# Shaping a nanobody against an alpha amylase inhibitor

The target is an alpha amylase inhibitor from Amycolatopsis. Its site is a patch of strands and adjoining loops, with charged, polar and aromatic side chains.

Target sequence: MTTIWRWTAALAATLGAISLTTAAPAFAAETAKVAPAEAAPSCFSVRQWEDLKITGFRSYAEVKNNCSRAYRVRVIWKLDFDGSCKSVLPGTGFTEWRQGKMPSVDEIRLC

Starting nanobody: QVQLVESGGGLVQPGGSLRLSCAASGFTFGNYHMNWYRQVPGQGLEWVTSIFADGSTSYADSVKGRFTVSRDNPKSTVSLQMNSLKPEDTGVYYCMALDPWDTEPLHWGQGTQVTVSS

A model of the two together, with the target as the first chain:
């Protein structure tokens, strides 16, 4: 994938401003290419539970990387926002939660 | 302050055994995932094994069946029993603690040298 970037000098100031007229490399106004959605390898594991807090139920997901290499992954939730993309080292993991009893993990997806 | 102190390294012949220990302090040990990584000469840092807060374990393929990780939460220690050692197991072994809520290591130990040589 060829990354093209565009620098546009800000022609900002009207009071003694420096006019910046630079021949910036043109970025193609290109829609970000969405990589195919792939499930994380089967050596990832997920444990789910829910707990009642003063603010109501929370649904938890603990993700572990049992693989021998790092992956970038996100949690895909049913009935709530998906998680952010995280780099997860071998033998590490993370925990996310969503408000309520209805959210649950759909899958762990590569990103 | 968080401290992780590895011990038990040394020189051993191929086929021999060593037991590494990692003593932890400065955090609630039972809530953390514990890991062993190693720095092999001429290579980068390599994951060896994990023992998660819930007691479950995972191993790199190169050590599976030869190494056994365990934890003793009351003593805040993690141990690595290394059997059938090979020259390629030579390296500096590091203990690492990870908060289950974070993807960044909380702390790395100073390391202990393991040398497998005739």
């Amino acid at each position: 994938m060829t990354t093209i970037w565009r620098w546009t000098a800000a022609l900002a100031a009207t009071l003694g401003a420096i006019s910046l007229t630079t021949a910036a490399p043109a970025f193609a106004a290109e829609t970000a290419k969405v990589a195919p959605a792939e499930a994380a390898p089967s050596c990832f594991s997920v444990r789910q539970w829910e707990d009642l807090k003063i603010t109501g139920f929370r649904s938890y997901a603990e993700v572990k990387n049992n693989c021998s290499r790092a992956y970038r992954v996100r949690v895909i939730w049913k009935l709530d926002f998906d998680g952010s993309c995280k780099s997860v080292l071998p033998g590490t993991g993370f925990t996310e939660w969503r408000q309520g009893k209805m959210p649950s993990v759909d899958e762990i997806r590569l990103c | 302050q968080v401290q992780l102190v590895e011990s038990g390294g040394g020189l051993v012949q191929p086929g021999g055994s060593l037991r590494l220990s990692c003593a932890a302090s400065g955090f609630t040990f039972g809530n953390y995932h514990m890991n062993w990584y190693r720095q092999v000469p001429g290579q980068g840092l390599e994951w060896v094994t994990s023992i998660f807060a819930d007691g479950s374990t995972s191993y790199a393929d190169s050590v599976k069946g030869r190494f056994t990780v365990s934890r003793d939460n009351p003593k805040s220690t993690v141990s690595l029993q290394m059997n059938s050692l090979k020259p390629e197991d030579t390296g500096v072994y590091y203990c690492m603690a990870l908060d289950p809520w974070d993807t960044e290591p909380l702390h790395w130990g100073q390391g202990t040298q393991v040398t497998v040589s005739s």

All structures and outcomes here are computed, and none has been measured in the laboratory. Numbering runs sequentially along each chain and follows no antibody scheme. Every swap is in the binder, and each candidate is built from and compared with the reference, the best design so far.

## 1. Position 103

What does tyrosine do in place of Thr103, a CDR3 residue resting against target Lys86 and Phe94?

Predicted affinity decreases. The candidate cannot be placed reliably, so crowding by the larger ring is only a possible explanation.

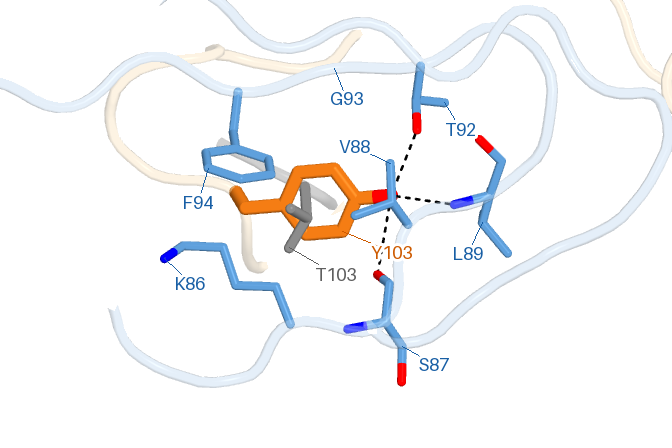
Tyrosine (orange) replaces Thr103 (gray), with target residues, including Lys86 and Phe94, in blue. The close-ups each come from a single predicted structure, whose polar contacts are dashed; a bond that most other predictions lack is treated as absent in the text.

## 2. Positions 50 and 103

Framework Ser50 hydrogen-bonds to the backbone of target Gly91. What if aspartate replaces it, with leucine in place of Thr103 beside target Phe94?

The pair is expected to hurt. Its contacts are uncertain, though burying a charge against the target backbone could be costly.

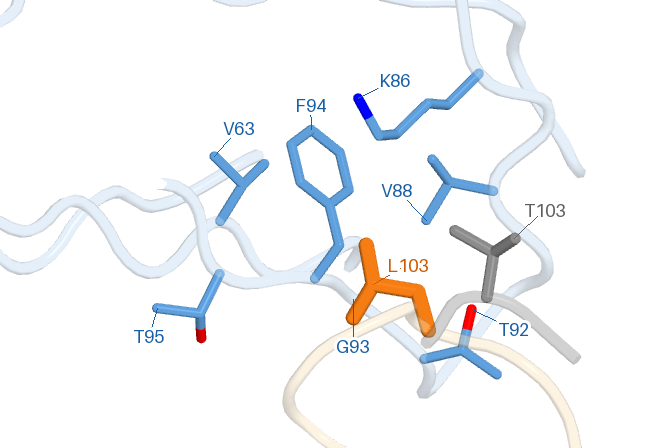
Leucine replaces Thr103, overlaid on the reference pose by target Lys86 and Phe94.

## 3. Positions 52 and 101

In CDR2, Phe52 touches target Lys64, Asn66 and Gly91, while Trp101 in CDR3 meets target Tyr60, Thr95 and Trp97. How does leucine in place of Phe52 fare with serine in place of Trp101?

This is a poorer predicted binder, with no dependable placement. Losing both aromatic side chains probably removes useful packing surface.

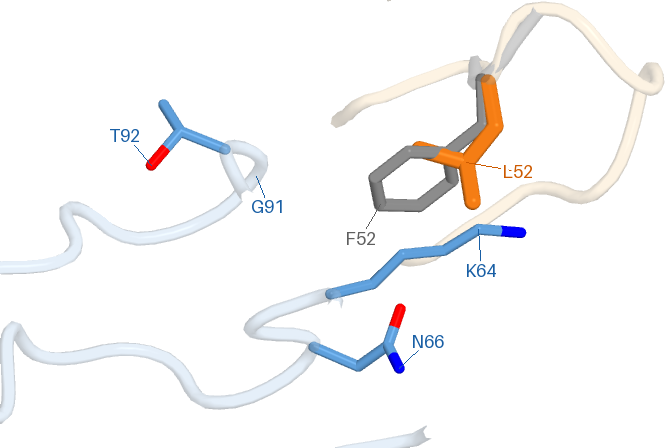
Leucine replaces Phe52, overlaid on the reference pose by target Lys64 and Asn66.

## 4. Position 58

What follows from tyrosine in place of Ser58, a CDR2 residue lying against target Asn66?

Predicted binding is reduced. The geometry is unresolved, but there may be too little room for a ring.

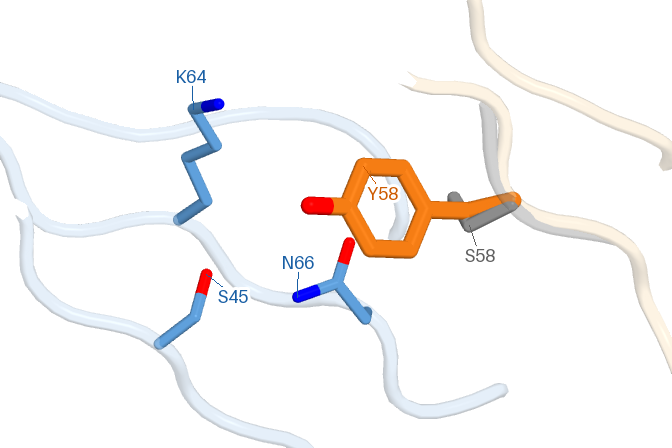
Tyrosine replaces Ser58, overlaid on the reference pose by target Asn66.

## 5. Positions 50 and 102

Ser50 bonds to target Gly91, whereas Asp102 in CDR3 only grazes target Gly93. What about lysine in place of Ser50 and phenylalanine in place of Asp102?

By the model, this candidate is less likely to bind, and its placement is unclear. Position 50 may dislike either charge, although neither is tried alone.

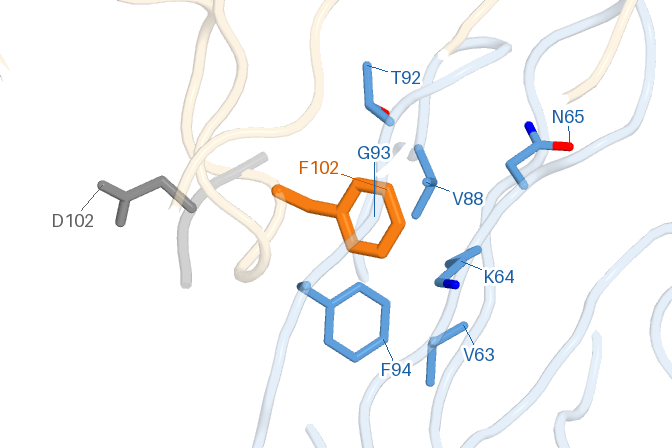
Phenylalanine replaces Asp102, overlaid on the reference pose by target Gly93 and Phe94.

## 6. Positions 58 and 101

What happens with glutamine in place of Ser58, beside target Asn66, and tyrosine in place of Trp101, against target Tyr60, Thr95 and Trp97?

Predicted affinity falls, and no trustworthy arrangement emerges. Tyrosine may cover the aromatic patch less fully, or glutamine may be too long.

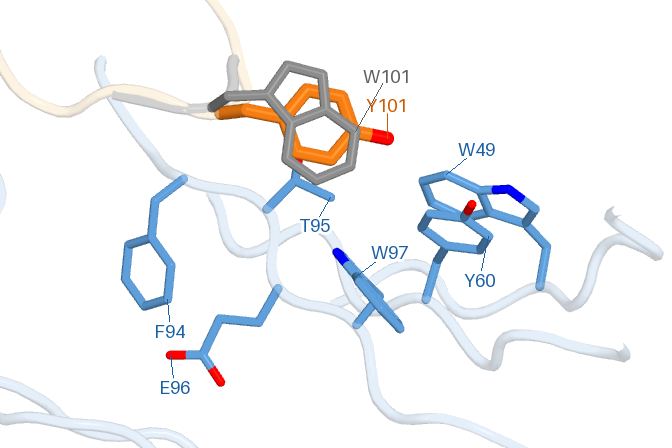
Tyrosine replaces Trp101, overlaid on the reference pose by target Tyr60 and Trp97.

## 7. Positions 56 and 103

Ser56 in CDR2 hydrogen-bonds to target Lys64, and Thr103 touches target Lys86 and Phe94. What if leucine and alanine, respectively, take their places?

These swaps are expected to hurt. The new contacts are unknown, but leucine has no hydroxyl to keep the hydrogen bond, and alanine offers less surface.

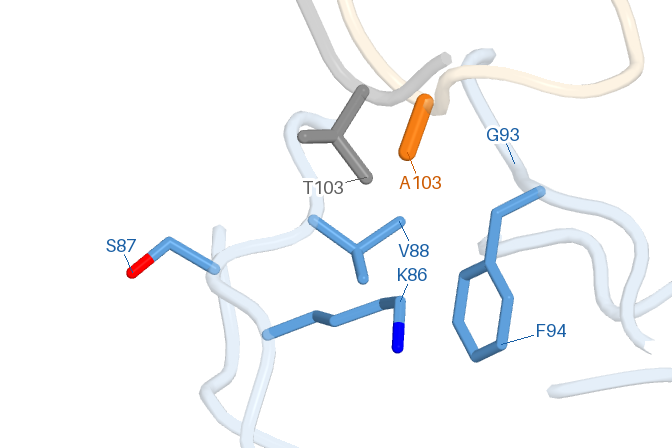
Alanine replaces Thr103 near target Lys86 and Phe94.

## 8. Positions 54 and 103

Asp54 in CDR2 forms a salt bridge with target Lys64, close to the like-charged target Glu62. How does asparagine fare there, with proline in place of Thr103 beside target Phe94?

Predicted binding is reduced, leaving the pose in doubt. Losing the bridge may outweigh any relief from repulsion, or proline may distort CDR3.

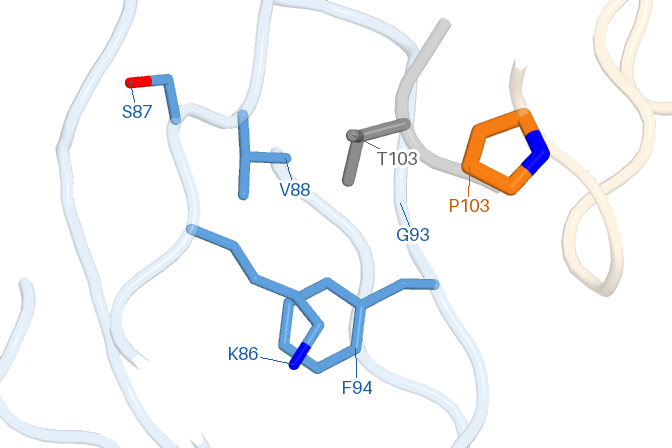
Proline replaces Thr103, overlaid on the reference pose by target Lys86 and Phe94.

## 9. Positions 54 and 102

What about proline in place of Asp54, the partner of target Lys64, and glutamate in place of Asp102, which brushes target Gly93?

The result is a poorer predicted binder with no settled orientation. Proline removes a charge and restricts the backbone, either of which could contribute.

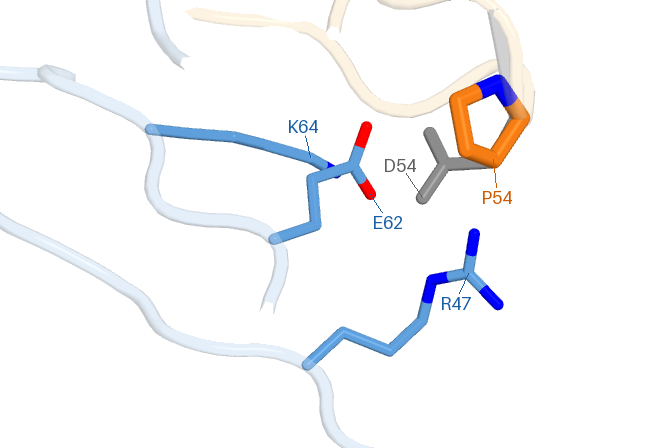
Proline replaces Asp54, overlaid on the reference pose by target Arg47, Glu62 and Lys64.

## 10. Position 35

Asn35 in CDR1 touches target Gly91 and hydrogen-bonds to its backbone. What does glycine do in its place?

Predicted affinity increases greatly, and this candidate becomes the reference. Gly35 makes no lasting contact, but the binder shifts: Trp47 reaches target Asn66, and Asp54 gains a salt bridge with target Arg47. Pro100 loses a hydrogen bond to target Thr95, and Thr103 leaves target Lys86. Removing the side chain may let the whole face settle more comfortably.

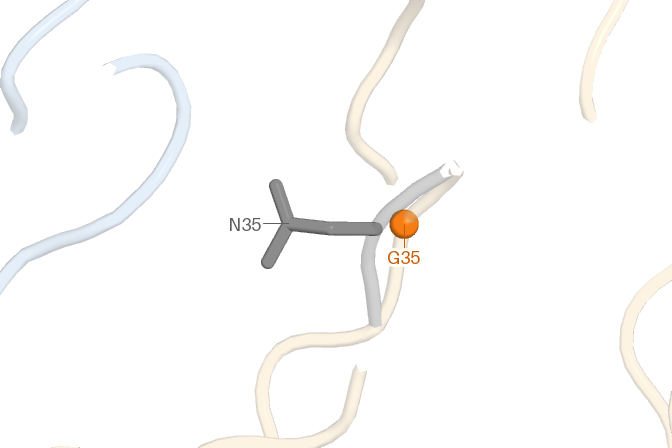
Glycine replaces Asn35, with the old binder overlaid on the new pose.

## 11. Position 54

Asp54 now pairs with target Arg47 and Lys64, still near target Glu62. What if lysine takes its place?

The swap is expected to hurt. Lys54 sits near the positive target Arg47, and Phe52 loses target Gly91 as the pose shifts. New packing elsewhere, including Pro105 against target Leu89, apparently cannot make up for the lost salt bridges.

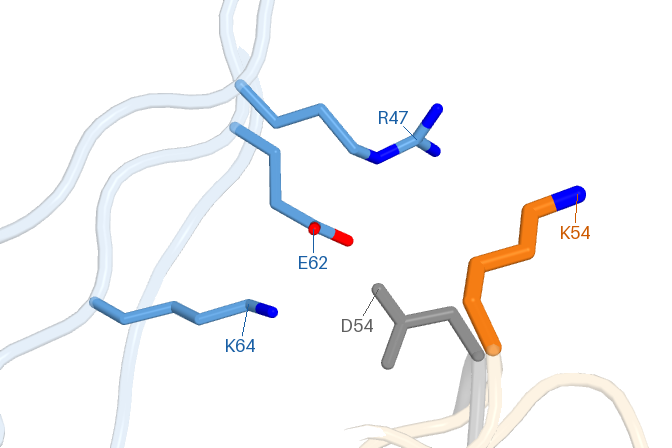
Lysine replaces Asp54 near target Arg47, Glu62 and Lys64.

## 12. Positions 52 and 96

Phe52 lies against target Lys64, Gly91 and Thr92, and Met96 in CDR3 skims the latter two. How does leucine fare in place of each?

Predicted binding is sharply reduced, with no reliable complex. As in candidate 3, position 52 may miss its flat ring, though a second swap again clouds the cause.

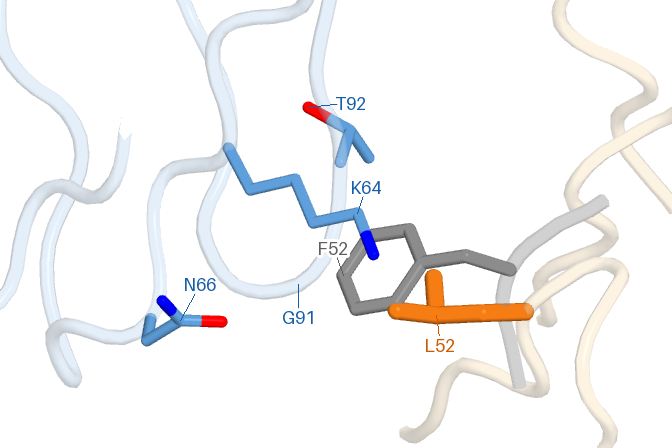
Leucine replaces Phe52 near target Lys64, Gly91 and Thr92.

## 13. Positions 52 and 103

What comes of arginine in place of Phe52, against target Lys64, Gly91 and Thr92, and glutamate in place of Thr103, against target Phe94?

The model finds this candidate far less likely to bind and cannot position it securely. Arginine might repel target Lys64, while glutamate may suit a nonpolar neighbor poorly.

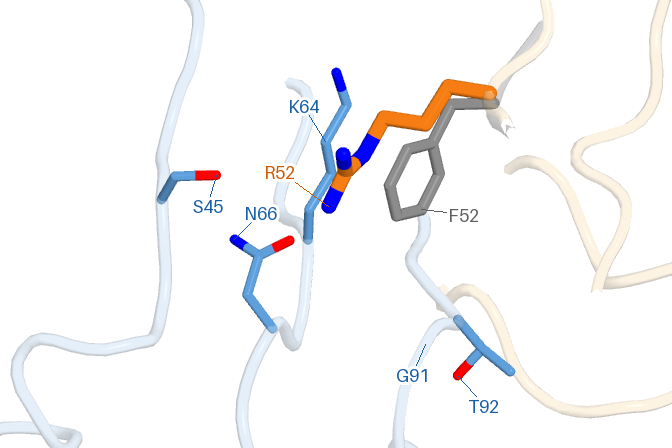
Arginine replaces Phe52, overlaid on the reference pose by target Lys64 and Gly91.

## 14. Positions 54 and 106

Asp54 bridges target Arg47 and Lys64, and Leu106 in CDR3 touches target Leu89 and Thr92. What if serine and glutamate, respectively, replace them?

Predicted affinity decreases. In a shifted pose, Ser54 hardly reaches target Lys64, and Glu106 keeps only target Leu89. The missing salt bridges are a plausible cause, as is the reduced packing.

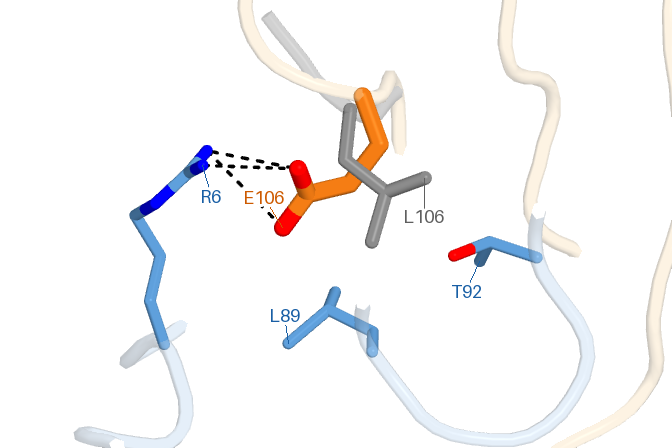
Glutamate replaces Leu106 near target Leu89 and Thr92.

## 15. Positions 52 and 98

What about tryptophan in place of Phe52, against target Lys64, Gly91 and Thr92, with valine in place of Leu98, a CDR3 neighbor of target Thr92?

This is a better predicted binder, and both swaps enter the reference. Each position keeps its partners as the pose shifts, and Met96 settles against target Thr92. However, Asp54 loses its bridge to target Arg47, and Ser56 its bond to target Lys64. Snugger packing may compensate, but the contacts do not clearly explain the gain.

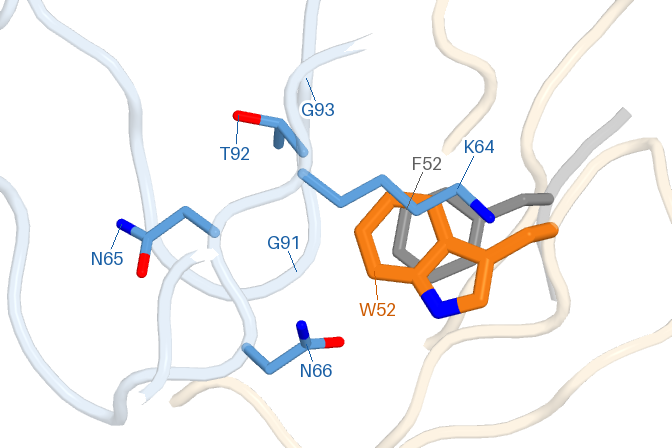
Tryptophan replaces Phe52 near target Lys64, Gly91 and Thr92.

## 16. Positions 52 and 54

Trp52 covers target Lys64, Gly91 and Thr92, and Asp54 pairs with that same lysine. What happens with tyrosine in place of Trp52 and tryptophan in place of Asp54?

Predicted affinity drops steeply, and the contacts cannot be read with confidence. Every earlier candidate lacking Asp54 also fares worse, which casts suspicion on that swap.

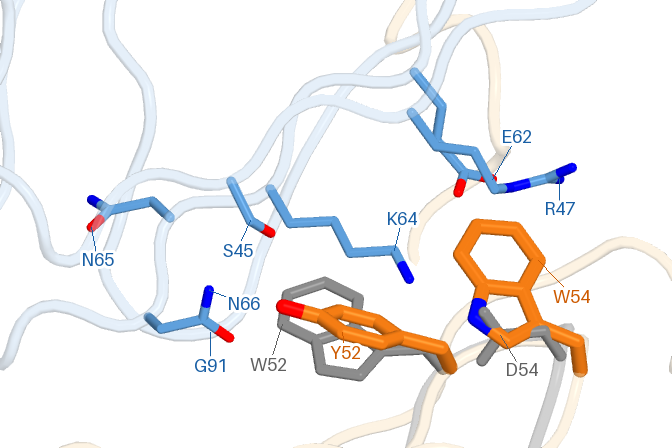
Tyrosine replaces Trp52 and tryptophan replaces Asp54, overlaid on the reference pose by target Arg47, Glu62 and Lys64.

## 17. Positions 58 and 101

Ser58 now hydrogen-bonds to target Asn66, and Trp101 leans on target Tyr60 and Thr95. How do tyrosine in place of Ser58 and threonine in place of Trp101 fare?

They are expected to hurt badly, and no convincing pose appears. Tyr58 alone is unfavorable in candidate 4, and losing the large ring at 101 may add to the cost.

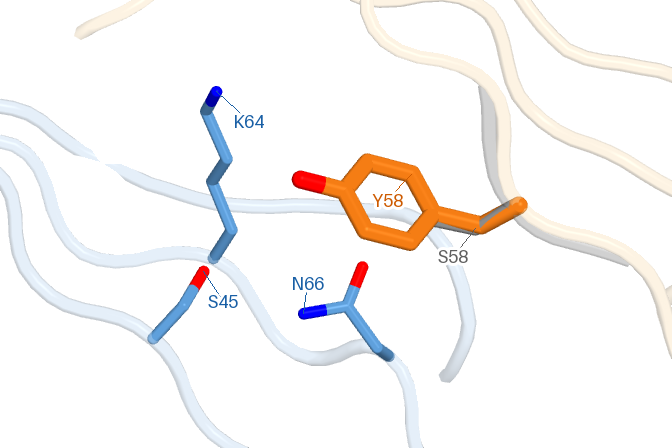
Tyrosine replaces Ser58, overlaid on the reference pose by target Lys64 and Asn66.

## 18. Positions 52 and 100

Trp52 meets target Lys64, Gly91 and Thr92, while Pro100 in CDR3 touches target Phe94 and bonds backbone to backbone with target Thr95. What about tyrosine in place of Trp52 and lysine in place of Pro100?

Predicted binding is improved, and both swaps are kept. Tyr52 retains the ring's partners and hydrogen-bonds to target Asn66 and the backbone of target Asn65. Lys100 gives up target Phe94, but its backbone adds hydrogen bonding to target Thr95.

As the binder shifts, His33 meets target Gly93, Asp54 regains target Arg47, Ser56 regains target Lys64, and Leu106 leaves target Thr92. The tyrosine hydroxyl and the backbone NH that proline lacks may both contribute.

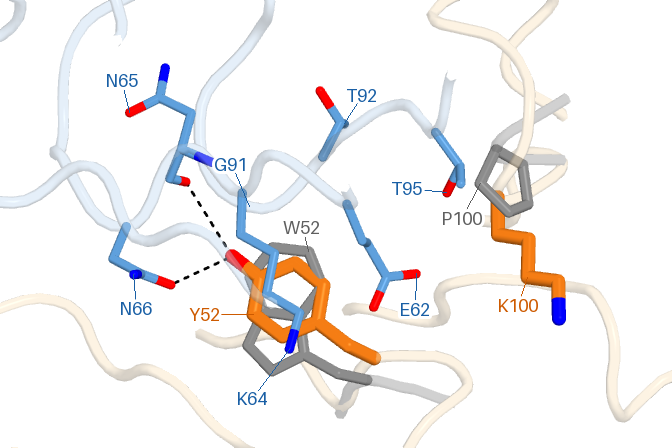
Tyrosine replaces Trp52 and lysine replaces Pro100, with target Asn65, Asn66 and Thr95 nearby.

## What the predictions favor

Candidate 18 is the best overall and a far better predicted binder than the start, with a confidently modelled interface. It carries Gly35, Tyr52, Val98 and Lys100.

Final nanobody: QVQLVESGGGLVQPGGSLRLSCAASGFTFGNYHMGWYRQVPGQGLEWVTSIYADGSTSYADSVKGRFTVSRDNPKSTVSLQMNSLKPEDTGVYYCMAVDKWDTEPLHWGQGTQVTVSS

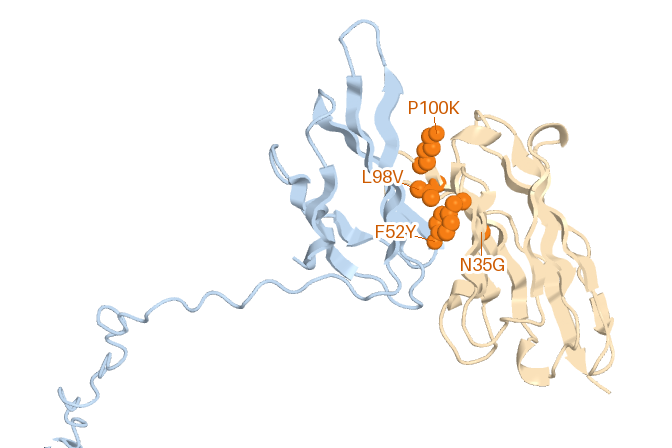
The final complex shows the target in pale blue, the binder in pale orange and the changed side chains as orange spheres.

Around target Pro90 to Thr92, the predictions favor a close fit, with hydrogen bonds from binder Tyr37 and Ser50 and nonpolar packing from binder Trp47, Met96 and Val98. Glycine at 35 is the only swap predicted to help when tried alone.

Near target Arg47, Lys64 and Asn66, they favor a binder with an aromatic ring at 52, ideally one that can hydrogen-bond, a negative charge at 54, and small polar residues at 56 and 58. In CDR3, they favor backbone bonding from position 100 to target Thr95, a broad ring at 101 against target Tyr60, threonine at 103 against target Phe94, and leucine at 106 beside target Leu89.

The clearest swaps to avoid are tyrosine at 58 or 103 and lysine at 54. Paired swaps also argue, less directly, against charge at 50, a nonaromatic residue at 52 and a smaller side chain at 101.